# Mutating a nanobody against an avidin family protein

The target is an avidin family protein from Pseudomonadota: MARDRVLRRCVMNWIGTWRNQYGSTLSITDDKEGAIRGVFSTALQDSAFFGHDLPVSGVWFGDCINFAFGISNDRVTVICSFTGMLRDGKLQTVWHVVTSQAPRQGSRSSESGWAHAVQTNADTFERVAG

The starting nanobody, numbered sequentially rather than by an antibody scheme: QVQLQQSGGGLVQAGGSLRLSCAASGRTFDILRTGWFRQAPGKEREFVGGISLLSDITTYADSVRGRFTISRDDAKATVYLQMNSLKPEDTAVYYCATILASNIFKPGPEGKIWGQGTQVTVSS

Predicted structure:
Amino acid sequence: MARDRVLRRCVMNWIGTWRNQYGSTLSITDDKEGAIRGVFSTALQDSAFFGHDLPVSGVWFGDCINFAFGISNDRVTVICSFTGMLRDGKLQTVWHVVTSQAPRQGSRSSESGWAHAVQTNADTFERVAG
Amino acid sequence: QVQLQQSGGGLVQAGGSLRLSCAASGRTFDILRTGWFRQAPGKEREFVGGISLLSDITTYADSVRGRFTISRDDAKATVYLQMNSLKPEDTAVYYCATILASNIFKPGPEGKIWGQGTQVTVSS
């Protein structure tokens, strides 16, 4: 049956290594069934995340993708999420970071304002080696 | 707001040791990472090493790996740079800097709170 050979051809997939404009890497290792799994590592030595290999989870549909990671300890929780699409072979994303901090003793739980806990910007990734 | 006070520099013979301190005050729980940087006369500032206060992971520039060690004391909100086997090439002004939760992905010096700098001089 010829259909098995056609189904085994992959015209396009998300698996591989992607590098953003700062040299940080997104290594996607699994894109089955519309899911994204992989690892994000920043190249920015002055980043809060430098030295971490951050597991990512996300989704994709066609040329659109989302992936996110987080880290937490007893003082702070951070989530960063990227949403983007392929345009001319480049993955163009918008990202958001939210942070939540443990309340100080005797303080109200809402001391940090929403606007101070959110940061957003854009990153562009290019596929590396294939 | 967060302020950083540095201490511990000075003059030392080659092969000697120094410990630098970076003490934070104010809203210290906002601090996510503390890093050490240095600038020798006539050179650009370079990264020396850092510690994630999220996970305690430490990183070091190749030029200091194995000789310098970063540690922290949470009770004192202080990060230390232990410098061993010092060389004349280590002579520089050393700065500590912090990354706050409000600036987690902002690269460069504008996203950080900086200490005042500490001179380290290593004589041959």

All structures and changes in binding described here are computed predictions, unconfirmed by measurement.

1. Is binding preserved with Phe29Ser in CDR1 and Phe105Gly in CDR3, given a starting binder too uncertainly placed to assign contacts? It is predicted to improve, and this becomes the working design. Ser29 grazes the target's Arg75, Gln101 and Arg104, and Gly105 its Trp95, Val97 and Gln119. Shedding bulk may let the loops settle, though neither mutation can be credited alone.

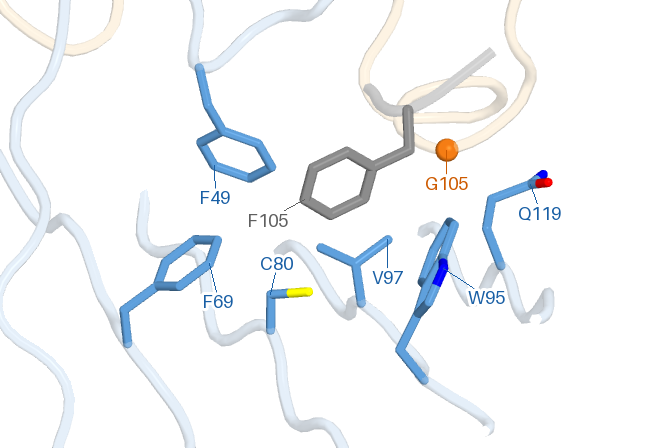
Phe105Gly near the target's Trp95, Val97 and Gln119, with the old side chain gray, the new one orange and target residues blue. In every panel, a dashed line is a polar contact in that particular model; the text counts only contacts that most of the models share.

2. What's the verdict on Leu32Pro, at a CDR1 residue that rests against the target's Val76? Unfavourable, with much weaker predicted binding. The variant finds no reliable position on the target. Proline probably sacrifices the hydrophobic contact and constrains the loop's backbone.

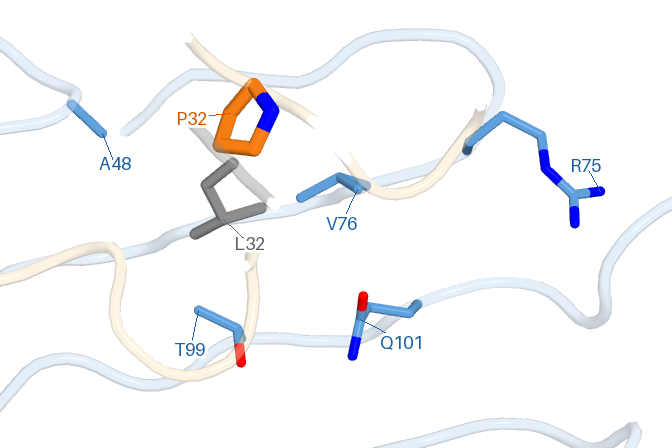
Leu32Pro beside the target's Arg75, Val76 and Thr99.

3. Does Leu53Arg, in CDR2 where the backbone hydrogen-bonds to the target's Asn73, weaken or strengthen the grip? It is predicted to weaken it. The binder's placement becomes uncertain, perhaps because the new positive charge lies near the target's Arg75.

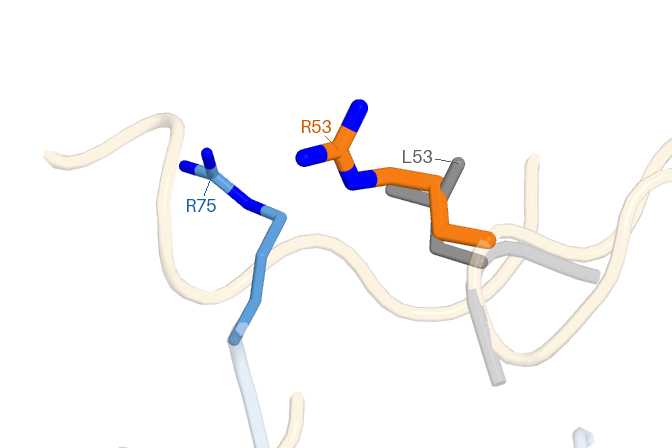
Leu53Arg beside the target's Arg75.

4. Ser29 brushes the target's Arg75, Gln101 and Arg104, and the backbone of CDR3's Gly108 hydrogen-bonds to its Asp46. Do Ser29Thr and Gly108Phe make the association less stable? Yes, far less stable in the prediction, with no dependable binding arrangement. A bulky ring may disturb a turn that needs glycine, but the threonine could also contribute.

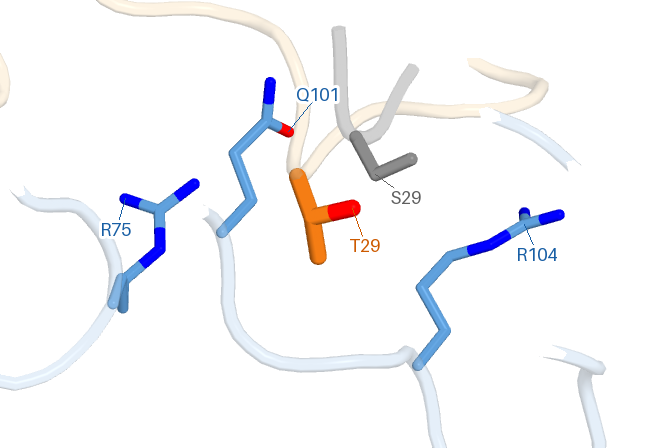
Ser29Thr near the target's Arg75, Gln101 and Arg104.

5. Is binding preserved with Leu54Thr, at a CDR2 residue lying against the target's Ile71? No, predicted binding falls sharply, and the model cannot place the binder with confidence. Threonine is shorter and carries a hydroxyl, which likely suits this hydrophobic spot poorly.

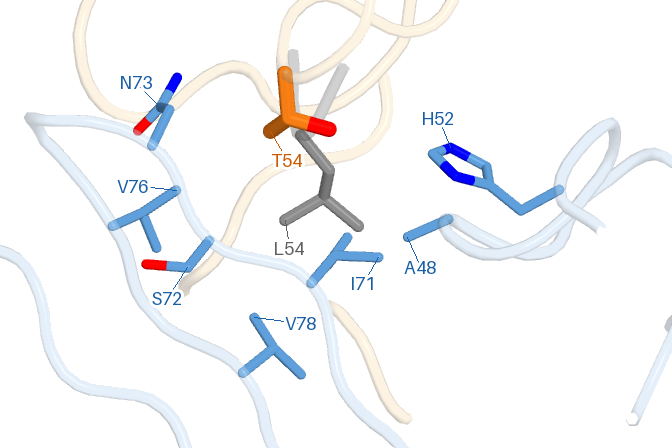
Leu54Thr among the target's Ala48, Ile71 and Val78.

6. What's the verdict on Ser29Tyr with Ser52Leu, where Ser29 skims the target's Arg75, Gln101 and Arg104, and CDR2's Ser52 its His52? Strongly unfavourable for predicted binding. No clear docking emerges. Both side chains grow, so crowding at either site is plausible.

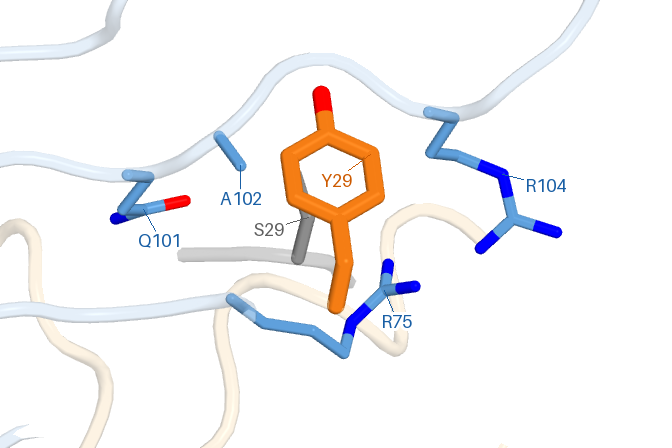
Ser29Tyr near the target's Arg75, Gln101 and Arg104.

7. Ser52 only just reaches the target's His52, and CDR3's Asn103 its Gln119. Do Ser52Gln and Asn103Gln loosen or tighten the grip? They are predicted to loosen it greatly, leaving the binder's position unresolved. As in step 6, position 52 may lack room, although a second mutation again clouds the cause.

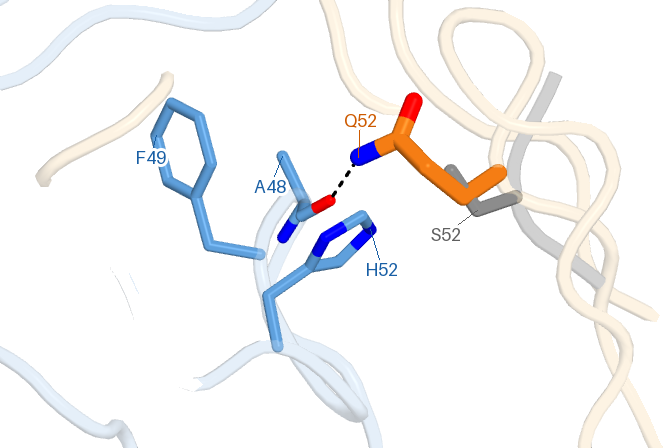
Ser52Gln near the target's Ala48, Phe49 and His52.

8. CDR1's Arg33 lies against the target's Ala48 and Phe50, hydrogen-bonding to the latter's backbone, while Leu53 makes its backbone bond to the target's Asn73. Do Arg33Trp and Leu53Phe destabilize the association? No, it is predicted to become more stable, and both enter the working design. Trp33 sits against the target's Asp46 and Ala48, and Phe53 keeps the backbone bond. The binder's Ser52 gains a hydrogen bond to the target's Ala48 backbone, and its Leu54 reaches the target's Val78. A snugger CDR2 may outweigh losses elsewhere, including binder contacts with the target's Phe50 and Gln101.

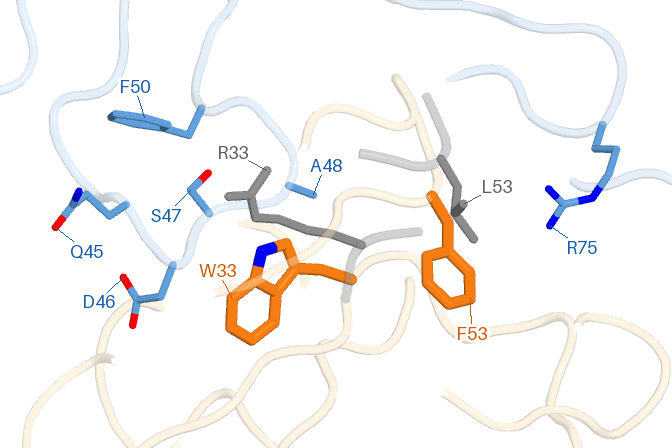
Arg33Trp and Leu53Phe with the target's Asp46, Ala48, Phe50 and Arg75.

9. CDR3's Ile104 contacts the target's Ala48, Phe49 and Val97, and its backbone hydrogen-bonds to the target's Gln119. Is binding preserved with Ile104Leu? Preserved and improved, by prediction, so the mutation is carried forward. Leu104 meets the target's Phe49, Val78 and Val97, and the backbone bonding to Gln119 passes to the binder's Ala101 and Gly105. Branching farther from the backbone seems to fit this hydrophobic patch better.

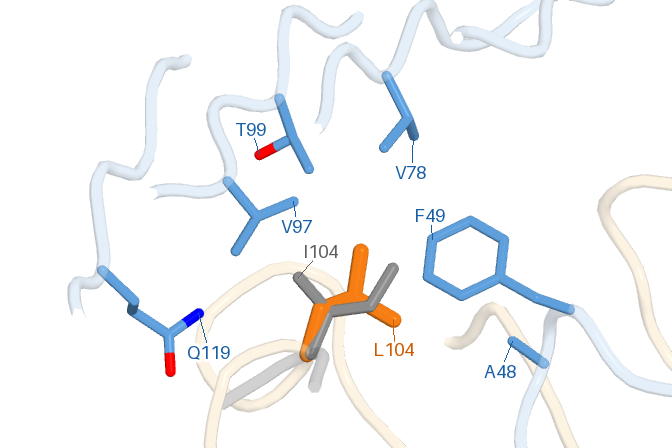
Ile104Leu among the target's Phe49, Val78 and Val97.

10. Gly105 now makes backbone hydrogen bonds to the target's Gln119 and Asn121, and CDR3's Lys112 lies against its Asp46 in a salt bridge. What's the verdict on Gly105Leu with Lys112Tyr? Unfavourable, with far weaker modelled binding. Leu105 reaches the target's Phe49, Cys80, Phe82 and Trp95, and Tyr112 touches and hydrogen-bonds to Asp46. However, that salt bridge goes, as do the backbone bonds from the binder's 105 and Ala101. The new contacts apparently cannot repay these losses.

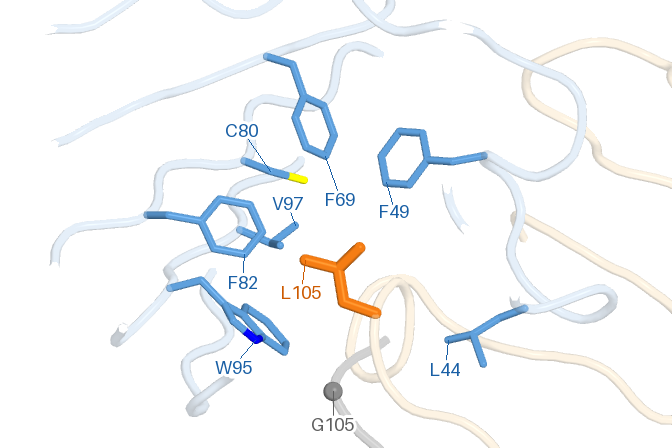
Gly105Leu near the target's Phe49, Phe82 and Trp95, with the earlier binder superimposed on the new pose.

11. Leu54 nestles among the target's Ala48, Phe49, Ile71 and Val78, and Leu104 against its Phe49, Val78 and Val97. Do Leu54Thr and Leu104Tyr weaken or strengthen the hold? They weaken it greatly in the prediction, and no convincing complex forms. Leu54Thr was damaging alone in step 5, so this says little about the tyrosine.

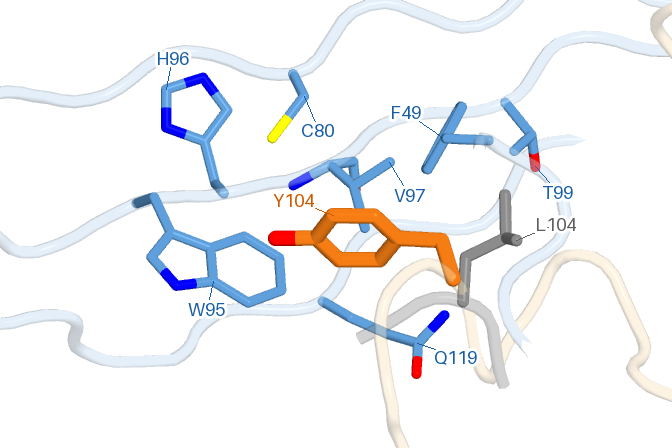
Leu104Tyr near the target's Phe49, Trp95 and Val97, with the variant superimposed on the earlier design's pose.

12. Ser29 now has a backbone hydrogen bond to the target's Gln101, while CDR3's Ile99 grazes its Asp46, Ser47 and Ala48. Do Ser29Ile and Ile99Glu make the association less stable? Yes, predicted stability drops. Ile29 leans on Gln101 and Glu99 hydrogen-bonds to the Ala48 backbone, but the binder shifts. Its Leu32 leaves the target's Val76, and its Ala101 leaves the target's Thr99 and Gln119. Extra bulk at 29 or a negative charge near Asp46 could be responsible.

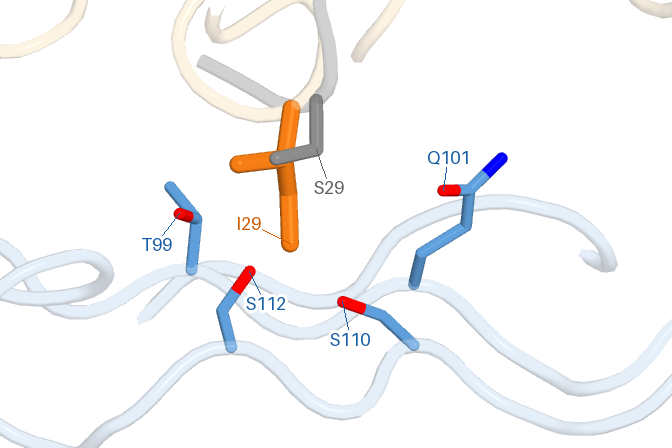
Ser29Ile near the target's Thr99 and Gln101, with the earlier binder superimposed on the new pose.

13. CDR2's Ser55 touches and hydrogen-bonds to the target's His52, and CDR3's Ser102 brushes its Gln119. Is binding preserved with Ser55Leu and Ser102Met? It is predicted to improve, and the working design takes both. Leu55 lies against the target's Phe49 and Ile71. Met102 rests on the target's His116 and takes over the backbone bond to Gln119 from the binder's Ala101. Either may help by burying more nonpolar surface.

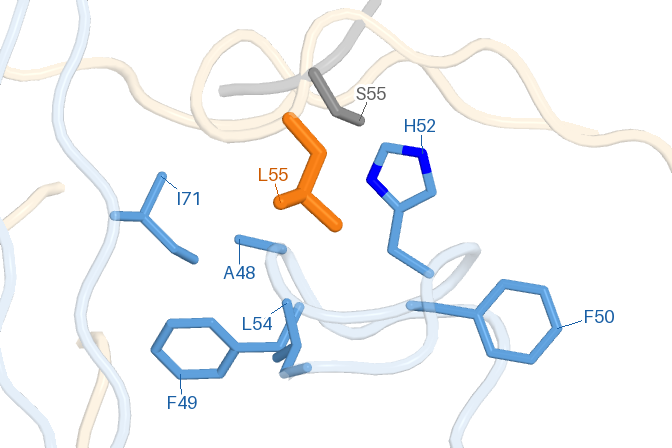
Ser55Leu near the target's Phe49, His52 and Ile71.

14. CDR1's Asp30 hydrogen-bonds to the target's Gln101, while Leu54 contacts its Ala48, Phe49, Ile71 and Val78 and bonds through the backbone to its Asn73. What's the verdict on Asp30Glu with Leu54Val? Neutral: predicted binding is essentially unchanged, and the working design stays as it is. Glu30 only skims Gln101 and Val54 loses Val78 but keeps the rest, while the binder's Asp56 gains a hydrogen bond to Asn73. Valine resembles threonine in shape, suggesting that polarity was the trouble in step 5.

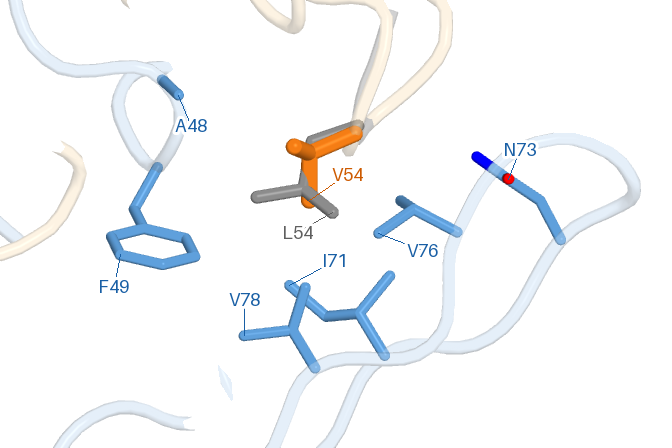
Leu54Val among the target's Phe49, Ile71 and Val78.

15. With Leu54 in that same hydrophobic patch and Met102 contacting the target's His116 and Gln119, do Leu54Gln and Met102Leu weaken or strengthen the grip? They are predicted to weaken it severely, and the binder has no well-defined placement. Burying a polar amide at 54 is the likelier cause, though Met102Leu is not tested separately.

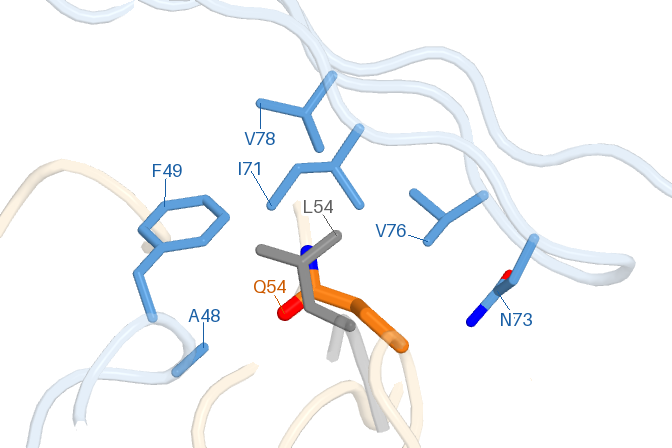
Leu54Gln among the target's Phe49, Ile71 and Val78.

16. Does Leu54Ser alone, replacing the side chain that meets the target's Ala48, Phe49, Ile71 and Val78, make the association less stable? Yes, much less stable by prediction. Ser54 keeps the backbone bond to the target's Asn73 and hydrogen-bonds to the Ala48 backbone, but its hydrophobic contacts vanish, and the binder's Leu104 also loses Val78. A hydrogen bond seems a poor substitute for filling this space.

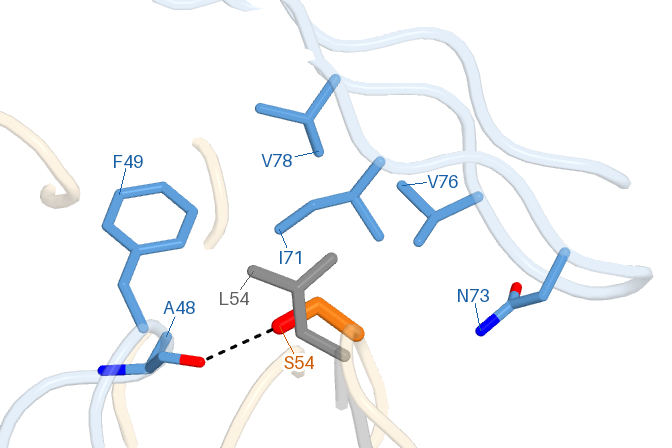
Leu54Ser among the target's Ala48, Ile71 and Asn73.

17. Is binding preserved with Trp33Arg, which restores the original residue where tryptophan lies against the target's Asp46 and Ala48? No, predicted binding is greatly reduced. Arg33 still touches Ala48 and hydrogen-bonds to the backbone of the target's Gln45 and Ser47. Yet the binder's Ser52 loses its bond to Ala48, its Phe47 leaves Asp46, and its Ile57 leaves the target's His52. This isolates tryptophan's value, which may lie in seating its neighbours against the target.

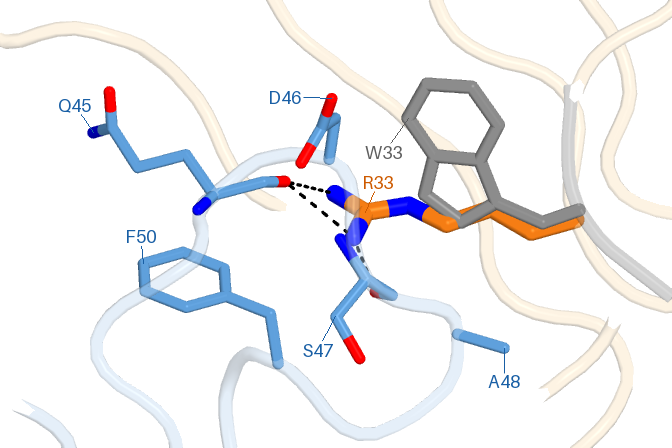
Trp33Arg beside the target's Gln45, Asp46, Ser47 and Ala48.

The best design is the one from step 13, carrying Phe29Ser, Arg33Trp, Leu53Phe, Ser55Leu, Ser102Met, Ile104Leu and Phe105Gly. Its interface is confidently modelled, and its predicted binding is far better than at the start.

Its sequence is: QVQLQQSGGGLVQAGGSLRLSCAASGRTSDILWTGWFRQAPGKEREFVGGISFLLDITTYADSVRGRFTISRDDAKATVYLQMNSLKPEDTAVYYCATILAMNLGKPGPEGKIWGQGTQVTVSS

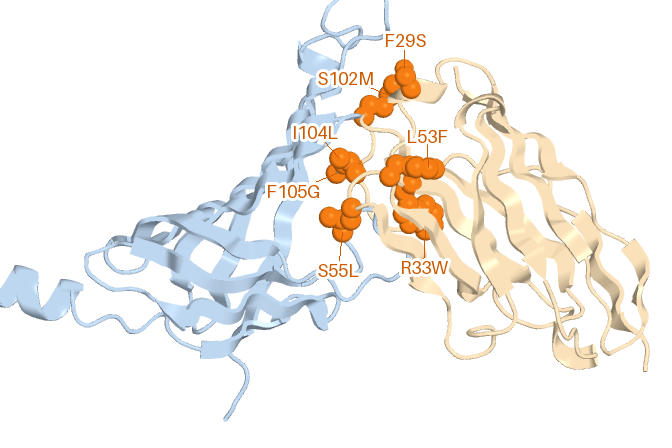
The final complex, with the target pale blue, the binder pale orange and side chains that differ from the start as orange spheres.

The predictions favor covering the target's Phe49, Ile71, Val78 and Val97 with aliphatic side chains, here leucines at binder positions 54, 55 and 104. They also favor tryptophan at 33 against the target's Asp46 and Ala48, and leucine over proline at 32 against its Val76. Phe53, which lies on the target's Arg75, Met102 on its His116, and the small Ser29 and Gly105 belong to favored pairs, so their individual worth is less certain.

Around this core, the modelled binder makes backbone hydrogen bonds from positions 53 and 54 to the target's Asn73, from 102 to its Gln119 and from 105 to its Asn121. The binder's Arg27, Asp74 and Lys112 form salt bridges with the target's Glu111, Arg75 and Asp46, respectively.

The predictions argue most clearly against polar side chains at binder position 54, proline at 32, and arginine at 33 or 53. More tentatively, since these changes came in pairs, they discourage enlarging 29, 52, 105 or 108, placing an acid at 99, or giving up the lysine at 112.